# Reading a nanobody interface on an anti-anti-sigma factor

A phenylalanine sits on a loop of the anti-anti-sigma regulatory factor from Nocardioides, an aromatic ring in a site rich in arginines. That protein is our target, and the binder is a nanobody.

Target sequence: MGTITWEAGQHRLRLAGRFEEGDRGAVEDALAAIGDPGPVFIVDLTAVDSLDPSVVEILAACERAEGCRVSVLRRSGSEVDRMLSERGA

Starting nanobody: EVQLQASGGGLVQAGGSLRLSCAASRSISDFAIMGWYRQAPGKQRELVASINSKGRTYYPDSVKGRFAISRDNAENTVYLQMNSLKPEDTAVYYCNTITLDGEEFWGQGTQVTVSS

Co-folded model of the target and the binder:
């Protein structure tokens, strides 16, 4: 299972490693803070190797919605980037 | 790469105001977050204001209500308006950014000195 780290100084929720379907609940709990208003400004996926499609959809929906005011970071050309782009993010 | 140029520091009396500018060499619409940090001698660098690409802002309690961050996409510049300045605000102020691709860049500091 991957790691979820809260970096309060940068308002950054950082995910690293692999996240499978069984990890969805923990990731969804951490992502509950991405709403507006809320403390999370950045969801940083640049260290994610793989991410369950249901989690990708939560983040993509946020990127599409005007009311979800977080920035989602990922490496250009990565699998995560491709999955988000496929979903209109 | 991204270059950030911080300016606007100076000497000001307590209760006064200053406006810091952070000019970027590229469009700031592509930055995930821009922030102002400060560091006084012998202390750790601390965040005093941030603004993300969606316009959400943050301020710690020590400056909330006195400092205001804003951005001007047309000028590629982020501002820090500092009001009701106190001697404890004396520090070198730095701007930084984290891009949407996850890279971090820092500007050179600008000195702010608040005299009593």
């Amino acid at each position: 299972m991957g790691t979820i780290t809260w970096e309060a100084g940068q308002h950054r929720l950082r995910l690293a490693g692999r996240f499978e379907e069984g990890d969805r609940g923990a990731v969804e709990d951490a992502l509950a803070a991405i709403g507006d208003p809320g403390p999370v400004f950045i969801v940083d996926l640049t260290a994610v190797d793989s991410l369950d499609p249901s989690v990708v959809e939560i983040l993509a929906a946020c990127e599409r919605a005007e009311g979800c005011r977080v920035s989602v970071l990922r490496r250009s050309g990565s699998e995560v980037d491709r999955m988000l782009s496929e979903r209109g993010a | 790469e991204v270059q950030l140029q911080a300016s606007g520091g100076g000497l000001v009396q307590a209760g006064g105001s200053l406006r810091l500018s952070c000019a970027a060499s590229r469009s700031i619409s592509d930055f995930a977050i821009m922030g102002w940090y400060r560091q006084a001698p012998g202390k750790q660098r601390e965040l005093v204001a941030s603004i993300n690409s969606k316009g959400r802002t943050y301020y710690p309690d020590s400056v909330k209500g006195r400092f205001a961050i804003s951005r001007d996409n047309a000028e590629n510049t982020v501002y820090l308006q500092m009001n009701s300045l106190k001697p404890e605000d004396t520090a070198v102020y730095y701007c930084n950014t984290i891009t949407l691709d996850g890279e971090e860049f820092w500007g050179q500091g600008t000195q702010v000195t608040v005299s009593s």

All structures and outcomes here are computed, and none is measured. Numbering runs sequentially along each chain, without an antibody scheme.

The phenylalanine is target F41, initially touched by binder I33 and Y58. Binder L47 meets target H11, binder R56 meets target R69, and binder I98 and E104 reach target Q10. Each variant is built on the best design so far, the incumbent, and compared with it.

## Y58W

What does a larger ring do in CDR2?

Prediction: Y58W scores above the start and is kept. Tyrosine rests on target F41, whereas tryptophan covers target H11, P39 and V40. Its broader surface may explain the gain.

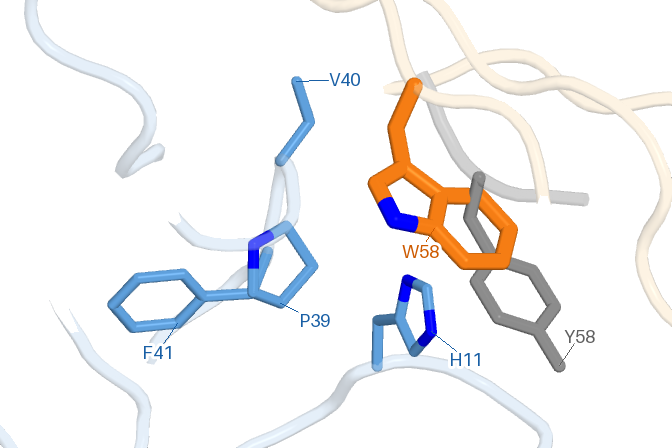
Y58W beside target H11, P39, V40 and F41, with the old side chain gray, the new one orange and the target blue. These views use one predicted model apiece and draw its polar contacts as dashes; the text follows the consensus of the predictions, so the two can differ.

## E104L

How does leucine compare with glutamate in CDR3?

Prediction: E104L is computed to be favorable and carries forward. A salt bridge to target R12 gives way to packing against target Q10. Surface salt bridges compete with water, so this one may be worth little.

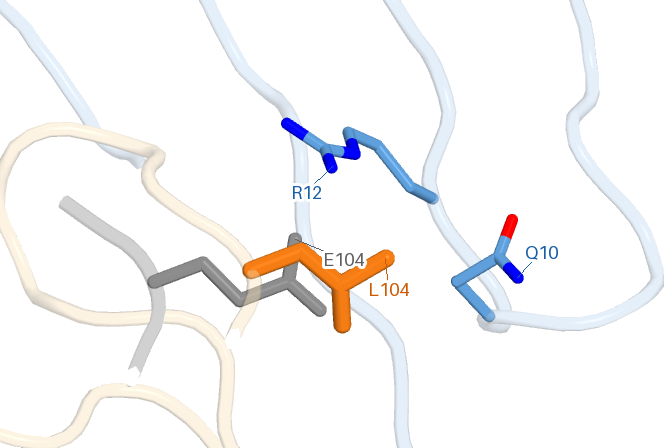
E104L with target Q10 and R12.

## I33Y and R56H

What if rings enter both CDR1 and CDR2?

Prediction: I33Y with R56H ranks better and becomes the incumbent. Binder position 33 keeps target I42 and trades V40 for Q10 and F41, while binder Y37 gains a hydrogen bond to target Q10. Histidine retains only the contact with target R69, but probably eases the repulsion between two arginines. Neither swap can claim the credit alone.

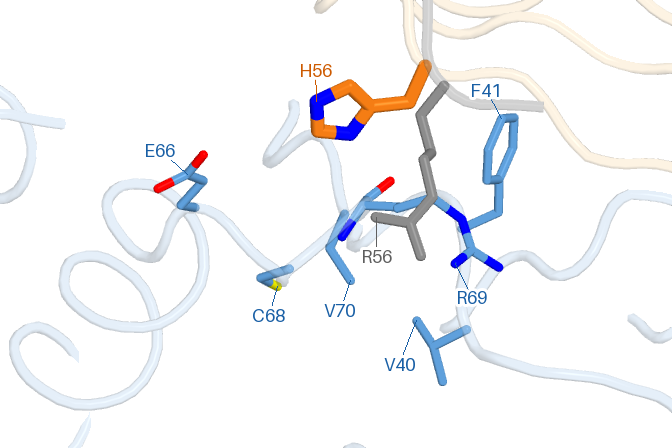
R56H near target V40, F41, C68 and R69.

## S50M and K54Y

How do two more hydrophobic side chains fare in CDR2?

Prediction: S50M with K54Y ranks worse. Methionine meets target F41 as serine does, but tyrosine only grazes target E63 and S71, where lysine lies against S71. Binder Y33 and Y37 also lose target Q10.

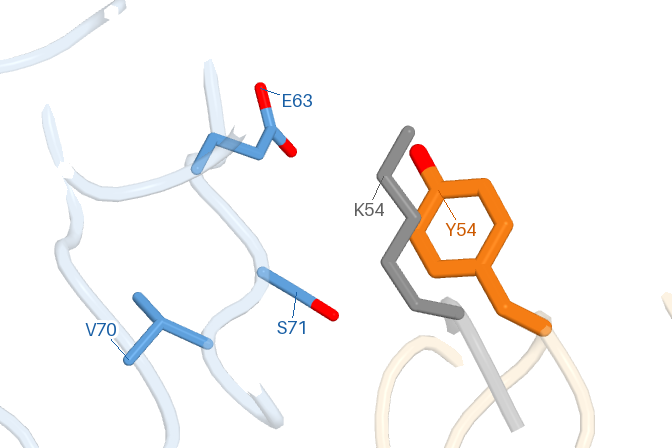
K54Y with target E63, V70 and S71.

## Y33L and W58Y

Suppose binder position 33 takes leucine while 58 returns to tyrosine?

Prediction: Y33L with W58Y is less likely to bind, by the model. Leucine holds target I42 but lets go of Q10 and F41. Binder position 58 keeps target H11 and moves from F41 to P39 and V40, so neither swapped residue reaches the phenylalanine.

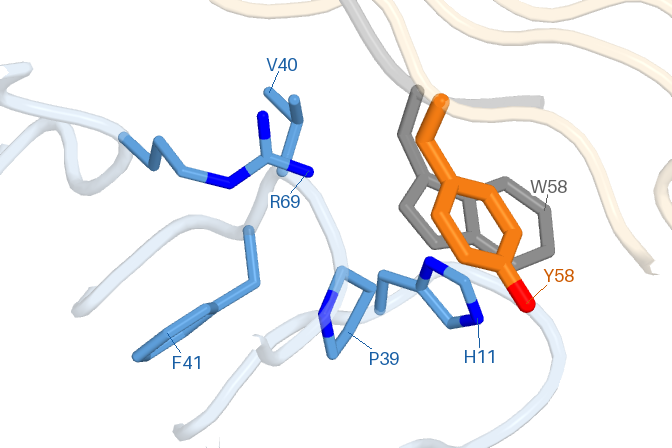
W58Y among target H11, P39, V40 and F41.

## T57W

What does tryptophan do at a CDR2 position on the interface's fringe?

Prediction: T57W scores far below the incumbent. Threonine skims target F41 and R69, and tryptophan merely brushes V40. Binder Y33 and Y37 lose target Q10, and binder S50 loses target F41, suggesting that the bulk shifts the nanobody.

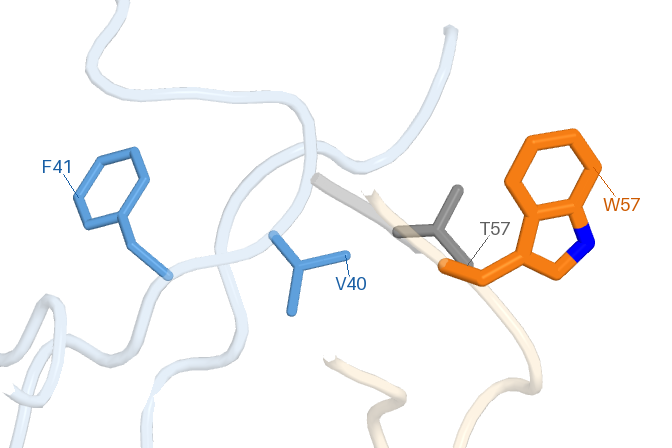
T57W beside target V40 and F41.

## N52L and H56M

What follows when two polar CDR2 residues turn nonpolar?

Prediction: the N52L, H56M variant is predicted to bind more weakly. Asparagine hydrogen-bonds to the target backbone at F41 and R69; leucine cannot, and leans on target V40 and I42. Binder position 56 leaves target R69 for V40. The missing hydrogen bonds are a plausible cost, though the swaps are not separated.

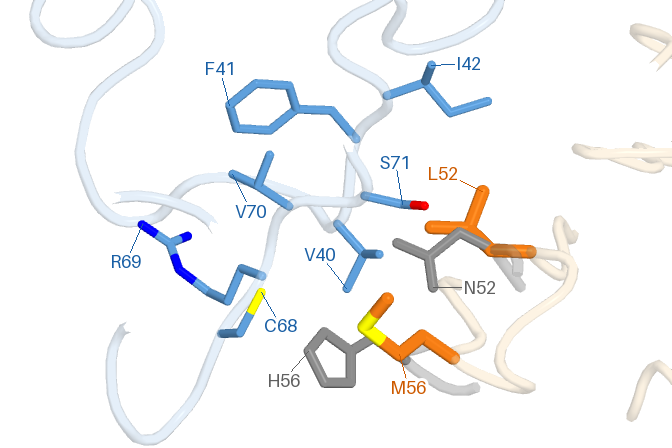
N52L and H56M with target V40, F41, I42 and R69.

## N52Y and T57S

And tyrosine at binder position 52, with serine at 57?

Prediction: N52Y with T57S ranks about level, and the incumbent stays. Tyrosine replaces asparagine's hydrogen bonds with others, to target H11 and the Q10 backbone, and lies against F41 and I42. Serine makes no lasting contact where threonine makes little. The new bonds may offset the old.

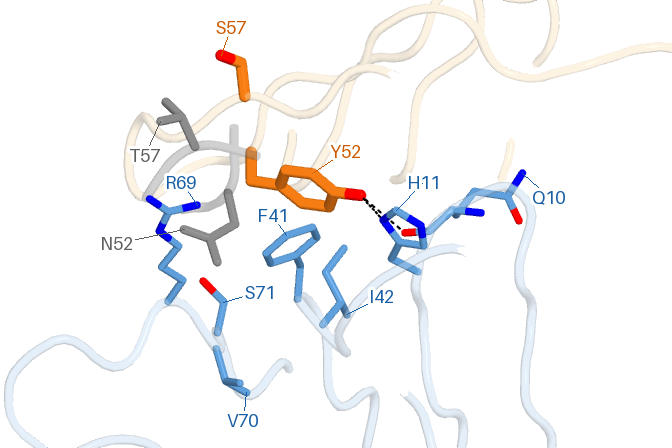
N52Y and T57S with target Q10, H11, F41, I42 and R69.

## Y33I and H56I

How does isoleucine serve at binder positions 33 and 56?

Prediction: Y33I with H56I is computed to be unfavorable. Both isoleucines settle on target V40, with position 33 giving up target Q10 and F41 and position 56 giving up target R69. Binder N52 also loses its bond to the target F41 backbone.

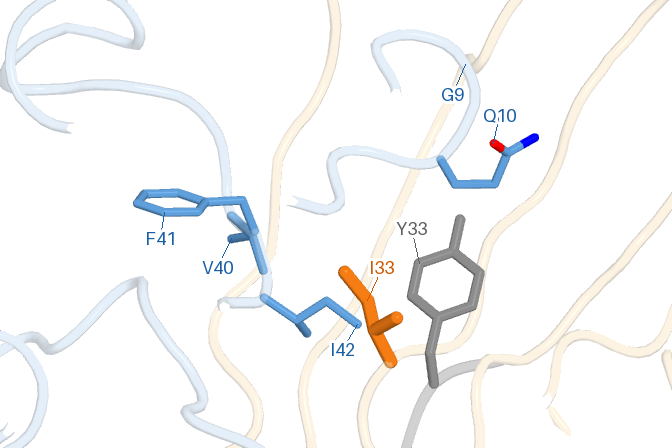
Y33I among target Q10, V40, F41 and I42.

## Y33F

Does the hydroxyl of this CDR1 tyrosine matter?

Prediction: Y33F scores below the incumbent. The ring still meets target Q10 and I42 but no longer F41, and binder N52 and K54 slip off target S71. The hydroxyl may help seat the ring, although it shows no hydrogen bond to the target.

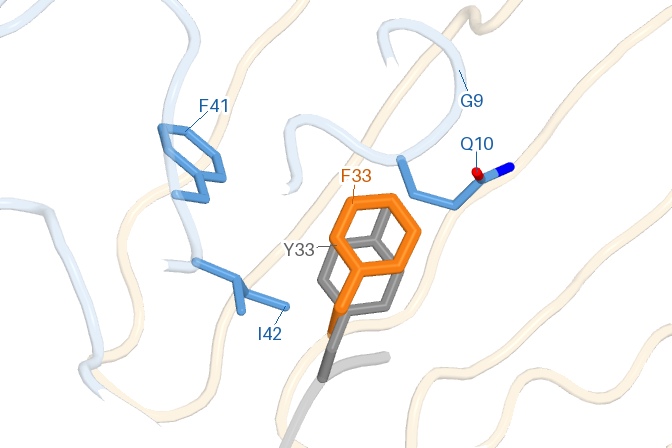
Y33F with target Q10, F41 and I42.

## S53L

What happens when a CDR2 serine becomes leucine?

Prediction: S53L ranks far worse. Serine hydrogen-bonds to target S71, which leucine hardly reaches. With no other contact changing, the likely lesson is that this spot suits a small polar group.

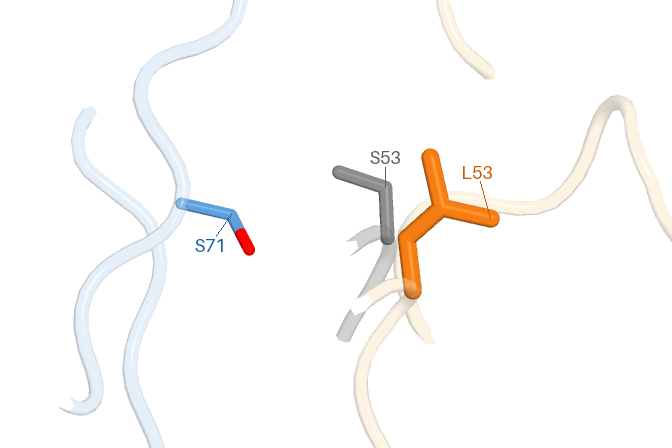
S53L beside target S71.

## Y33V

How about a compact, branched side chain in CDR1?

Prediction: Y33V is less likely to bind, by the model. Of tyrosine's target partners, Q10, F41 and I42, valine keeps only I42, apparently being too short to span them. Binder Y37 also loses its hydrogen bond to target Q10.

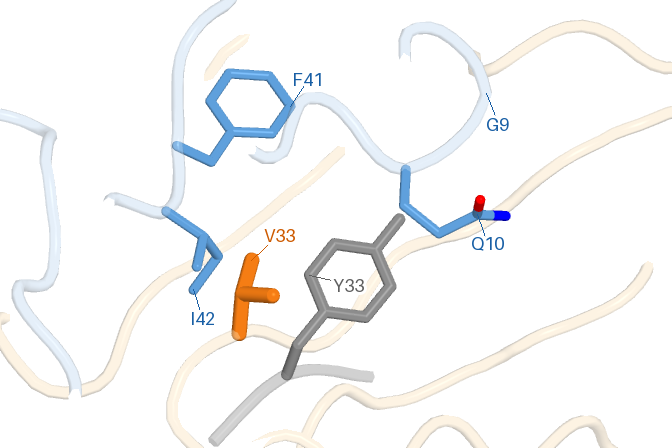
Y33V with target Q10, F41 and I42.

## H56R and I98V

What if arginine returns to CDR2 while a CDR3 isoleucine shortens?

Prediction: H56R with I98V is computed to be strongly unfavorable. In the incumbent, histidine rests on target R69 and isoleucine on target Q10 and R12. The variant cannot be placed reliably, so renewed charge repulsion and reduced packing remain guesses.

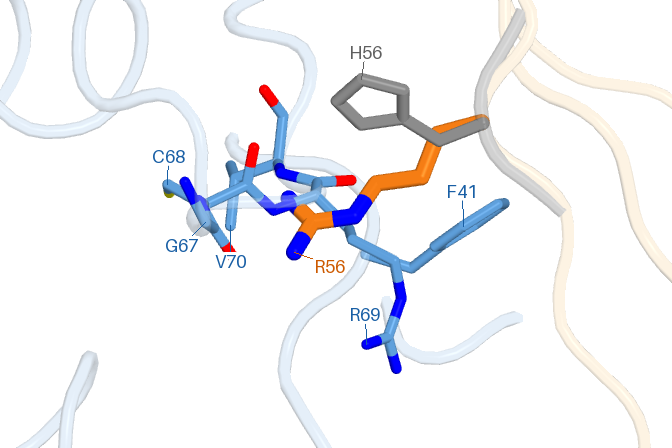
H56R, laid onto the incumbent's pose, near target F41, C68 and R69.

## L100I

Does moving a side-chain branch in CDR3 make a difference?

Prediction: L100I ranks worse. Leucine sits against target L73, while isoleucine only skims T46, L73 and R74. Binder S50 and N52 lose contacts with target F41 too, so shape seems to matter even at equal size.

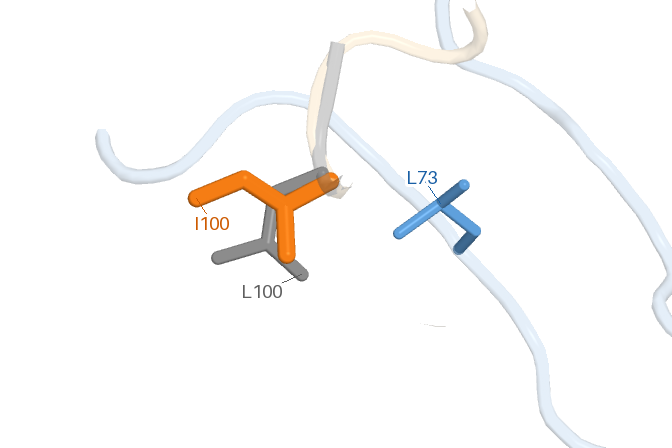
L100I beside target L73.

## G102Q

What comes of giving a CDR3 glycine a side chain?

Prediction: G102Q is far less likely to bind, by the model. Glycine's backbone hydrogen-bonds to target R12, and the variant yields no trustworthy pose for comparison. Perhaps the loop needs glycine's small size or backbone freedom.

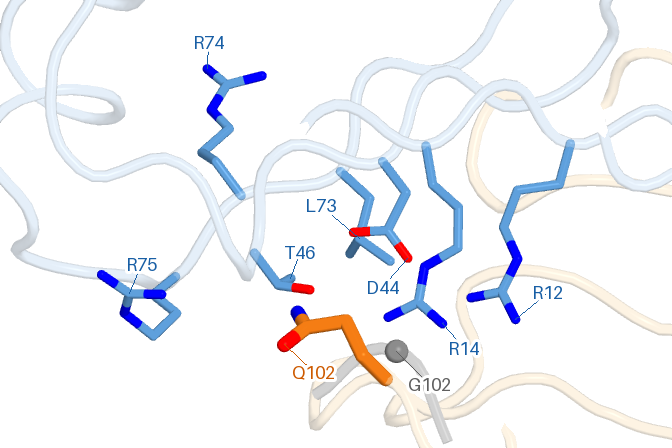
G102Q, superimposed on the incumbent's pose, near target R12, R14, D44 and T46.

## W58Y and N96D

How does tyrosine at binder position 58 combine with aspartate in CDR3?

Prediction: the W58Y, N96D variant is predicted to bind more tightly, and both swaps are kept. Tyrosine preserves tryptophan's contacts with target H11 and F41. Aspartate hydrogen-bonds to target Q10, which asparagine scarcely touches. Binder D101 gains a salt bridge to target R75, while binder Y37 releases target G9 and Q10. The contacts point toward N96D, but no variant isolates it.

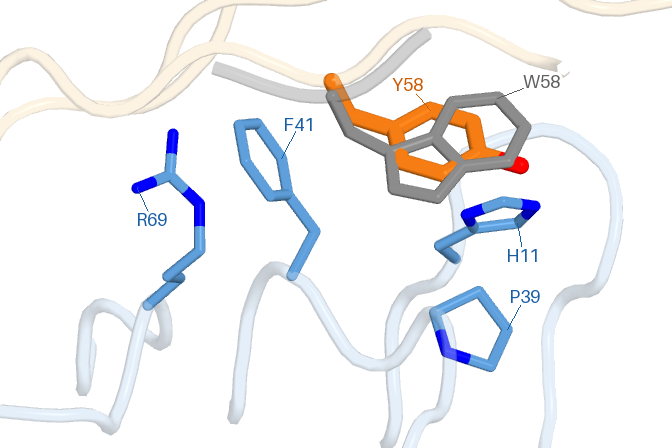
W58Y with target H11, P39, F41 and R69.

## N52F

What does phenylalanine do at position 52 of CDR2?

Prediction: N52F scores far below the incumbent. The ring lies against target V40, F41 and I42 but cannot make asparagine's hydrogen bonds, and binder S53 loses its bond to target S71. Alongside the leucine and tyrosine variants, this suggests that the position needs a hydrogen-bonding group.

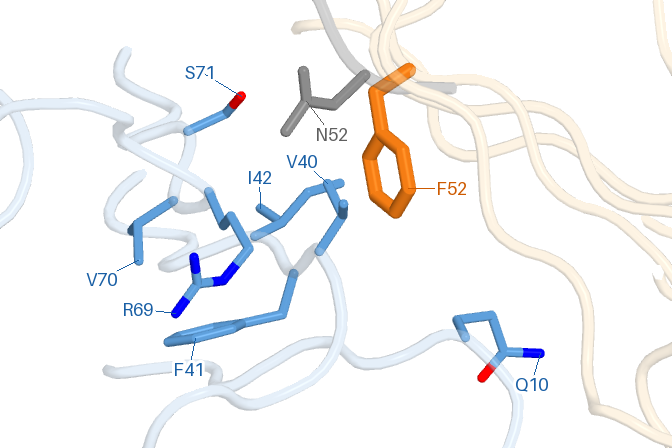
N52F among target V40, F41, I42, R69 and S71.

## What the target asks of a binder

The best design is the W58Y, N96D variant, which ranks far better than the start and has a confidently predicted interface. Its net swaps are I33Y, R56H, N96D and E104L, with position 58 back at tyrosine.

Final nanobody: EVQLQASGGGLVQAGGSLRLSCAASRSISDFAYMGWYRQAPGKQRELVASINSKGHTYYPDSVKGRFAISRDNAENTVYLQMNSLKPEDTAVYYCDTITLDGELFWGQGTQVTVSS

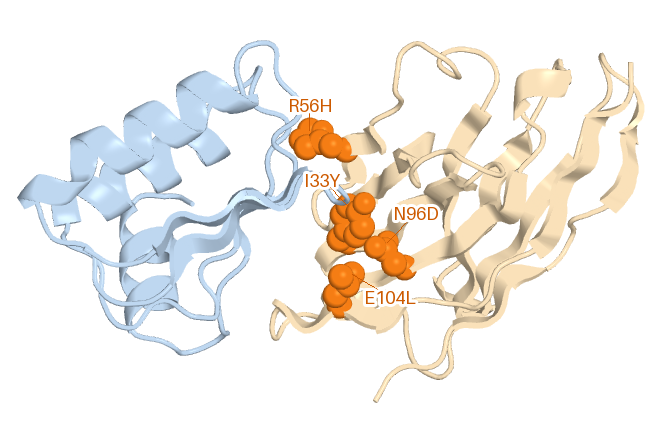
The final complex, with the target pale blue, the binder pale orange and side chains that differ from the start as orange spheres.

The predictions favor surrounding target F41 with binder rings: tyrosine at 33, which also spans target Q10 and I42, tyrosine or tryptophan at 58, and histidine at 56 beside target R69. Next to these they favor small hydrogen-bonding residues, binder N52 for the target backbone and binder S53 for target S71.

In CDR3, the favored arrangement gathers binder D96, I98 and L104 around target Q10, retains leucine at 100, pairs binder D101 with target R75, and keeps binder G102 by target R12. The support for binder H56, D96 and I98 comes only from paired swaps.

The predictions disfavor purely hydrophobic residues at binder positions 52 and 53, smaller replacements for tyrosine at 33, tryptophan at 57, glutamine at 102 and, less certainly, a positive charge facing target R69.